# Fitting a nanobody to PilI

A proline in a loop of PilI, a protein from Pseudomonas aeruginosa, sits among the aromatic side chains of the starting nanobody. Every structure and outcome here is a model's prediction, with nothing measured at the bench.

PilI: MSDVQTPFQLLVDIDQRCRRLAAGLPAQQEAVQSWSGIGFRMGGRFFVAPMGEVGEVLHEPRYTQLPGVKTWVKGVANVRGRLLPIMDLCGFLGTELSPLRKQRRVLVVEHLDVFAGLIVDEVFGMQHFPVDTFSEQLPPLEAALQPFIHGVFHREQPWLVFSPHALAQHQGFLDVAV

Starting nanobody: DVQLVESGGGLVQAGGSLRLSCAASGFTIEGAFSYWGRQAPGKGREWVSGILDGGGLIYYASSVKGRFTISRDNAKNTLYLQMNNLKPEDTALYYCATIGPSPRDPDALERYWGQGTQVTVSS

Predicted structure:
């Protein structure tokens, strides 16, 4: 028995030897992959959007109301000559925007035929995460959030990976009529 | 000078169809928000259907969903409303509206209205 390792014991032995050799070669351990995204806050939770899924971040613009739309569709704004629909992302998800209006920002998303600005409670700018802090095992989430969350990065608190492109394809987000 | 001109209204029997047009001049409807509204005799204005930039977001009042179709032809700078299976309660003055840049403030939007076209549906 001692002269034949089980498959699991062999894997553990190989792993332990690799760790010892890696510790002795510091330069080879500098190749840590990093993931970056735009950090933001909604309803007391921390989120990060993939860099390629947010076009820009704006202060909340003045907008003109549209007839016959749900309350989370705030209206349209003129952004450098282009009409940008403005959506209250917190309201869409069933929560409320923070009363701290000065902290609010708009995430601009353009995907396929959808061009929209998403109001969020706060934007923290670019966030960097070691890829080994990523997990697909999510904390308990509201059903409204689940279609848009791709995973979580664990730091001081969980950062939920929110996909604006998934939102832009979601039928409930596209169904703006009351 | 922005101008919206509706056409295509008329008298039609219940169950029939009409296609309304709204020809725009003085601005380009591509990239704008446009909608149809209506006003029945003795009643307030009611929204009917809207189309947002790019044509990807289109929405309808519940009373017309499945019967009416909004569209636009950017080459003709024209907004359309195809109305099928018309009912007497659809009788109204139909008008188009658009939201576009303000000539006084290029960072602002203004709402422009047409004069309307009458649709009358007989039973």

That proline is PilI P67, and around it lie the nanobody's F33, Y35, W47 and Y59. Numbering runs sequentially along each chain, without an antibody scheme. Each round makes swaps in the parent, the best nanobody so far.

## CDR3 and its base

Round 1 makes L109→T and R111→H. The leucine rests against PilI V76, A77, N78 and L83, and the arginine hydrogen-bonds to the backbone of PilI Q65. Computed binding goes up, and this design becomes the parent. T109 hydrogen-bonds to PilI T64, H111 has no lasting partner, and the nanobody's D107 and A108 gain backbone hydrogen bonds. Perhaps the smaller, polar threonine lets CDR3 settle, though either swap could be responsible.

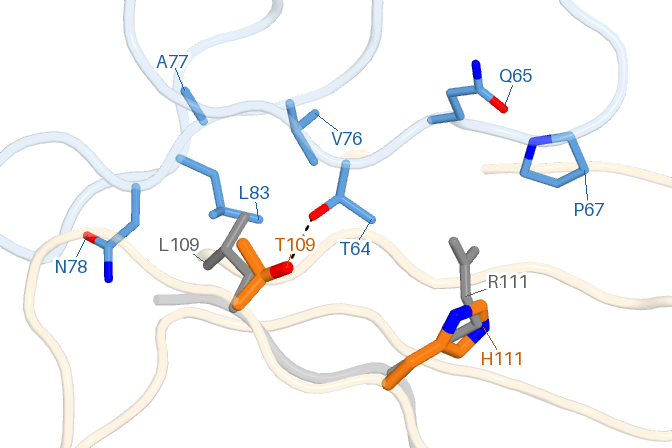
L109→T and R111→H near PilI T64, Q65 and N78, with old side chains gray, new ones orange and target residues blue. In every panel, a dashed line is a polar contact in that particular model; only those that persist from model to model count as bonds in the text.

## CDR2 and its neighbors

Round 2 tries G55→V and Y59→N. The glycine grazes PilI D113, V114 and F115, while the tyrosine bonds to PilI's P67 backbone and lies against G68, V69, V176 and A177. Predicted binding holds level, so the parent stays. V55 reaches PilI P85 and M87, and N59 bonds to PilI's P67 and G68 backbone. New packing at 55 may offset the lost ring.

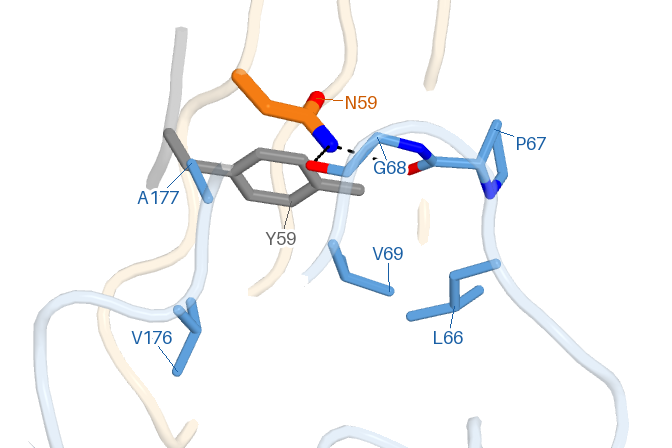
Y59→N beside PilI P67, G68, V69 and V176.

Round 3 pairs S34→M, at a CDR1 position without steady contact, with G55→A, at that same glycine. Computed binding hardly moves, and neither swap is kept. M34 finds no partner, while A55 touches PilI P85 and forms a backbone hydrogen bond with PilI F115. Contacts lost by the nanobody's Y59 and P101 may cancel the gain.

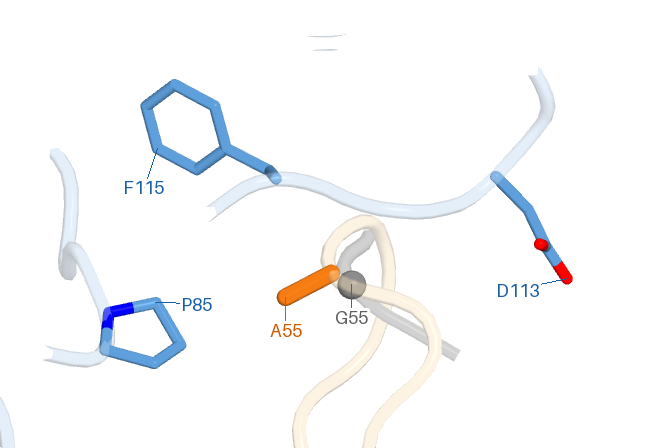
G55→A beside PilI P85, D113 and F115.

## Across the binding loops

Round 4 combines A32→W, G56→N and D107→W. A32 brushes PilI L83, and G56 and D107 make backbone hydrogen bonds with PilI D113 and R62, respectively. By the model, the design is about as likely to bind, and the parent stands. W32 still only brushes its neighbor, N56 meets PilI V114, and W107 lies on PilI V79 and R80. CDR3 gains backbone bonds, but the old ones go, suggesting an even trade.

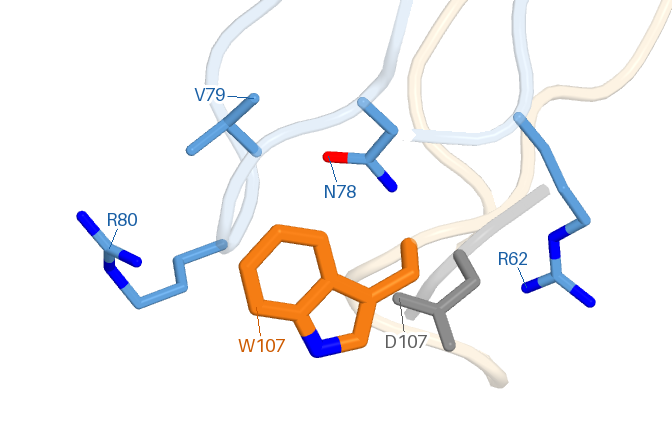
D107→W among PilI R62, V79 and R80.

Round 5 brings L52→M, P101→L and T109→H. In the parent, L52 contacts PilI L83 and P85, P101 contacts PilI G81 and L83, and T109 bonds to PilI T64. Computed binding falls sharply. M52 shifts toward PilI V76, and L101 and H109 both reach PilI N78. The nanobody's A108 loses its bond there, and its D105 loses a salt bridge to PilI R62. The larger side chains may crowd this strand.

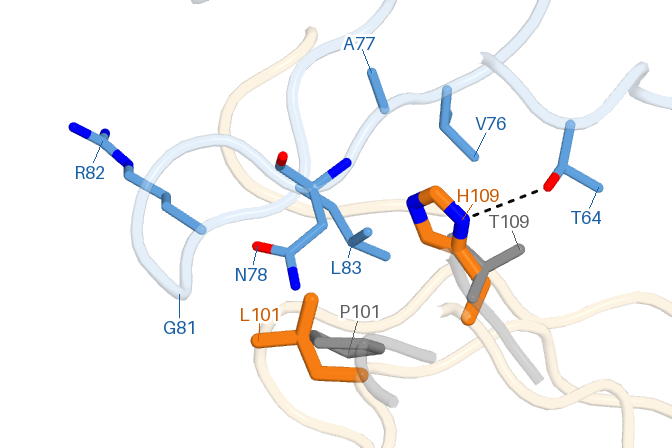
T109→H and P101→L around PilI T64, N78 and L83.

Round 6 makes L52→W and Y59→M, replacing the leucine on PilI L83 and P85 and the tyrosine spanning PilI's P67 loop and C-terminal end. The design is predicted to bind far worse. W52 touches PilI L66 instead, M59 keeps only PilI V176, and the nanobody's F33 and W47 both leave PilI P67. Since round 2 tolerates losing the tyrosine, tryptophan's bulk is the likelier cause, though it is not tested alone.

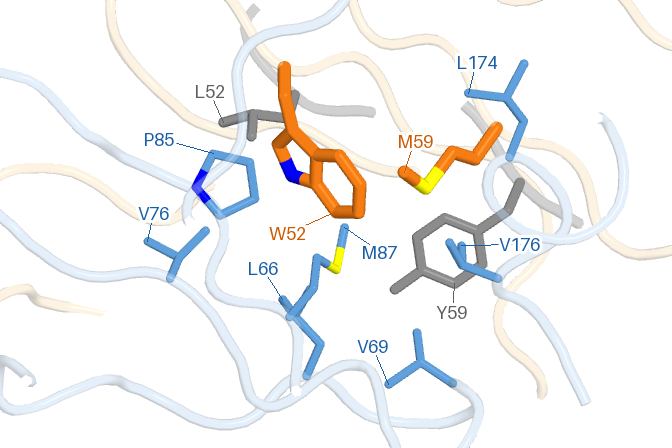
Y59→M and L52→W near PilI L66, P85 and V176.

## CDR3 along PilI N78 to L83

Round 7 introduces E30→G, D107→Y and A108→S. E30 has no steady contact, while D107 and A108 make backbone hydrogen bonds to PilI R62 and N78, respectively. Computed binding edges up, making this the new parent. G30 stays free, S108 keeps the backbone bond, and Y107 lies against PilI R80. The nanobody's D105 and P106 add backbone bonds to PilI N78 and R80. Aromatic rings pair well with arginine, which may help seat the loop.

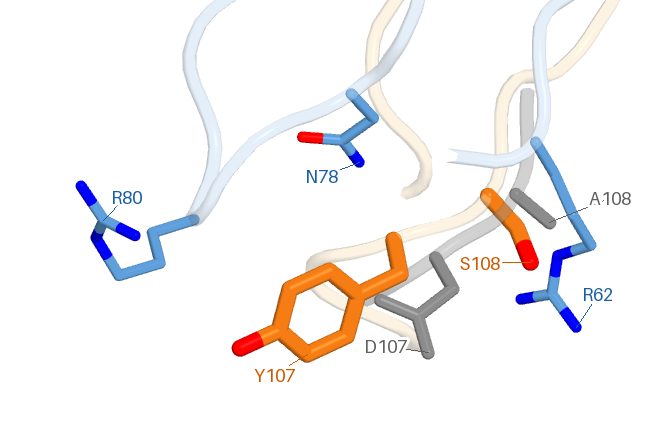
D107→Y and A108→S beside PilI R62, N78 and R80.

Round 8 tests A32→L and P101→T. The alanine just reaches PilI L83, and the proline sits on PilI G81 and L83. The model finds this design less likely to bind. L32 now presses on PilI L83 and T101 touches PilI N78 and G81, but the nanobody's L52 loses its packing. The new leucine may displace it, or CDR3 may miss proline's stiffness.

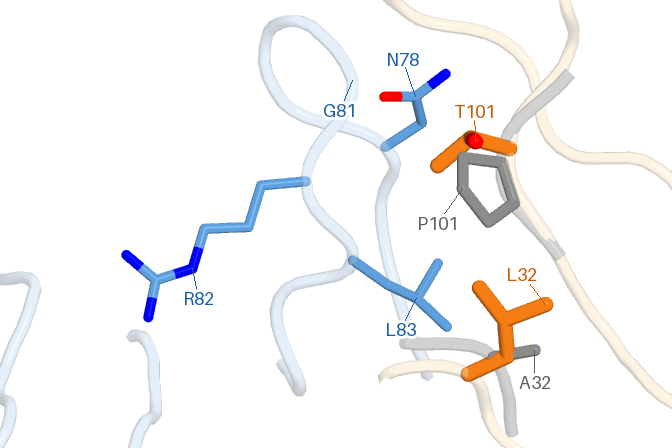
P101→T and A32→L near PilI N78, G81 and L83.

Round 9 makes G30→R, D53→E and Y107→E. Of the old residues, only the tyrosine has a steady partner, PilI R80. Computed binding goes down. R30 stays free, E53 skims PilI D113, and E107 forms a salt bridge with PilI R62. The backbone bonds gained in round 7 disappear, so the charge pair may draw CDR3 away from a better position.

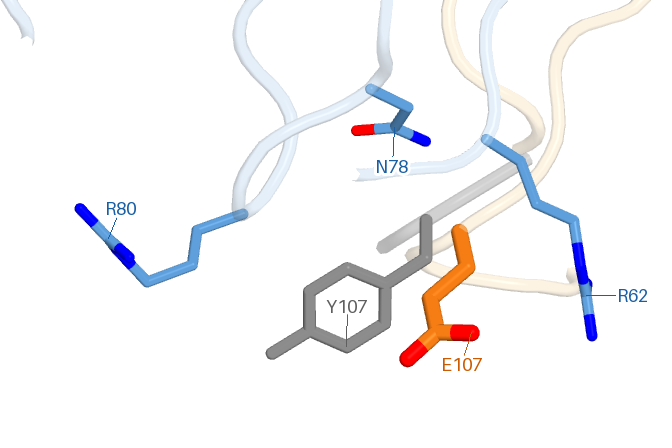
Y107→E with PilI R62, N78 and R80.

Round 10 combines L52→V, G100→V and P106→Q. L52 covers PilI L83 and P85, and G100 grazes the former. P106 leans on PilI R80 and makes backbone bonds to it and to PilI N78. The result is predicted to bind worse. V52 reaches only PilI P85, V100 has no stable contact, and Q106 holds PilI R80 but loses N78. Both shorter reach at 52 and a looser CDR3 are plausible causes.

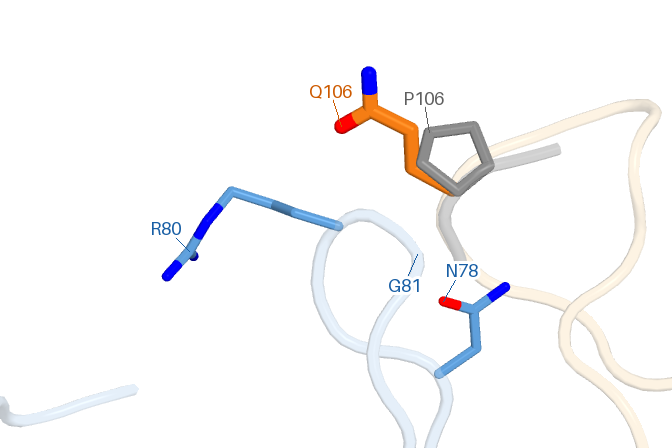
P106→Q beside PilI N78, R80 and G81.

Round 11 applies P106→R, Y107→D and S108→A to the stretch that holds PilI N78 and R80. Computed binding drops. R106 and A108 keep backbone bonds to PilI N78, and D107 returns to PilI R62, but none of them holds PilI R80. That loss probably matters.

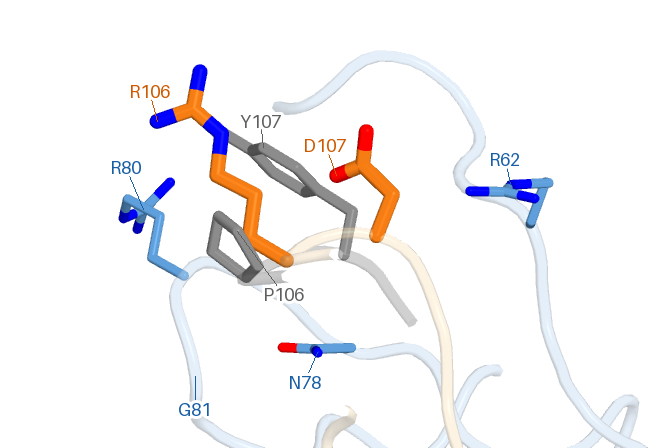
P106→R and Y107→D near PilI R62, N78 and R80.

Round 12 makes only Y107→D and S108→A, replacing the ring on PilI R80 and the serine bonded to PilI N78. This design is also less likely to bind, by the model. D107 bonds to PilI R62, A108 keeps the backbone bond, and CDR2 loses contacts at L52 and G56. Because the nanobody's G30 remains, round 7's benefit seems to come from the pair at 107 and 108.

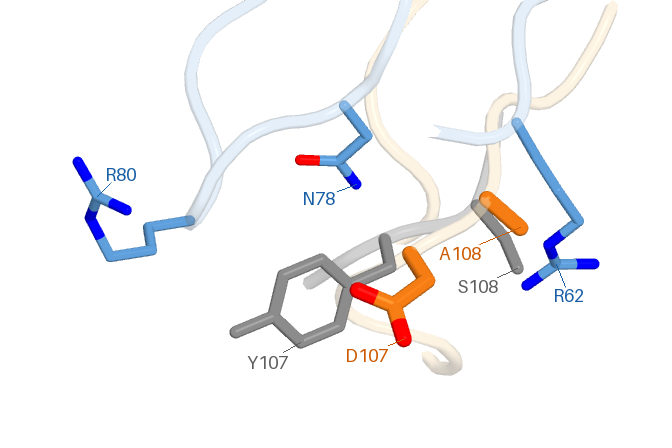
Y107→D and S108→A with PilI R62, N78 and R80.

Round 13 tries I99→Q and P106→S. The isoleucine rests on PilI T64, and the proline engages PilI N78 and R80. Computed binding goes down steeply. The model cannot place the nanobody with confidence, so contacts offer no explanation. Losing a hydrophobic residue and a rigid one together might unsettle CDR3.

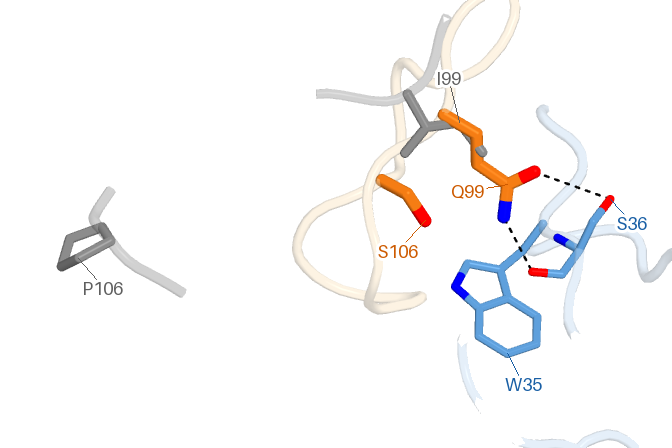
I99→Q and P106→S, with the old binder laid onto the new pose and PilI W35 and S36 drawn.

## CDR2 beside PilI P85 and F115

Round 14 pairs A32→V with G55→Y. Both old residues make only glancing contact, the alanine with PilI L83 and the glycine with PilI D113 to F115. Predicted binding is essentially unchanged, leaving the round 7 parent in place. V32 adds little, while Y55 spreads over PilI P85, M87, A116, F173, L174 and V176. Contacts lost by the nanobody's L52, G56 and P101 may be the price of fitting the ring.

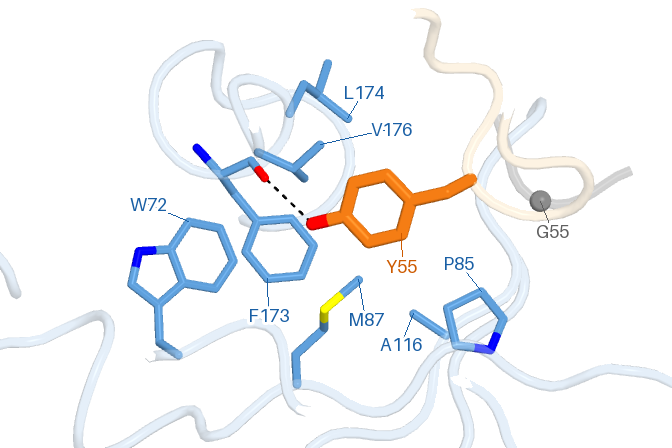
G55→Y among PilI P85, M87, F173 and L174.

Round 15 makes G54→S and G55→A. Both glycines lightly touch PilI around D113 and F115. The design is predicted to bind better and becomes the parent. S54 remains in light contact, while A55 nestles against PilI P85 and F115 and bonds to the latter's backbone. Replacing both glycines may steady CDR2 without crowding it. Alanine cannot take sole credit, since round 3 includes it without a gain.

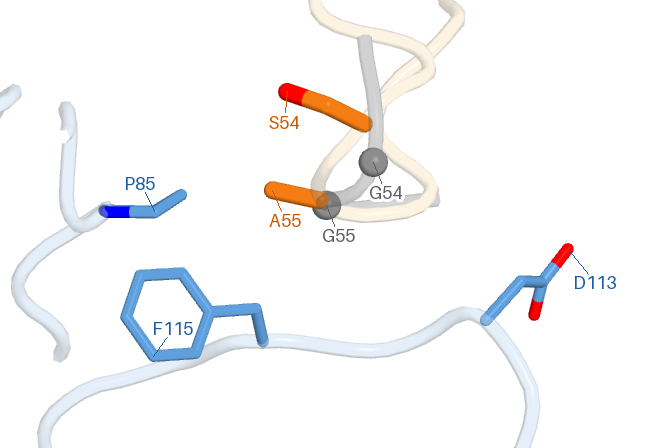
G55→A and G54→S beside PilI P85, D113 and F115.

## The whole interface

The round 15 design is the best overall, with a confidently modelled interface and far better predicted binding than the start. It carries E30→G, G54→S, G55→A, D107→Y, A108→S, L109→T and R111→H.

Final nanobody: DVQLVESGGGLVQAGGSLRLSCAASGFTIGGAFSYWGRQAPGKGREWVSGILDSAGLIYYASSVKGRFTISRDNAKNTLYLQMNNLKPEDTALYYCATIGPSPRDPYSTEHYWGQGTQVTVSS

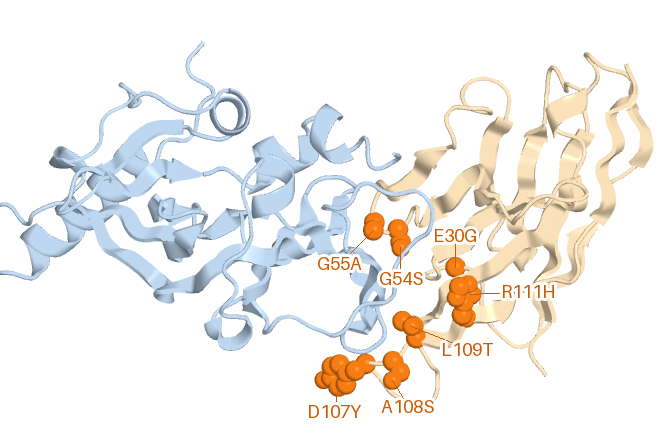
The final complex, with PilI pale blue, the nanobody pale orange and side chains that differ from the start as orange spheres.

The predictions favor a nanobody that keeps F33, Y35, W47 and Y59 around PilI P67, although asparagine at 59 is tolerated alongside valine at 55. In CDR2, they favor leucine at 52 against PilI L83 and P85, with small serine and alanine at 54 and 55 beside PilI F115. In CDR3, they favor I99 and a small, polar T109 at PilI T64, prolines at 101 and 106, and tyrosine with serine at 107 and 108. This arrangement sets a ring on PilI R80 and lets the loop's backbone bond to PilI N78.

The changes to avoid, judging from swaps made in combination, are resizing nanobody residue 52, replacing either of those prolines, making 99 polar and putting an acidic side chain at 107. Extra contacts from a bulky side chain bring no predicted gain here when existing packing or backbone bonds are lost in exchange.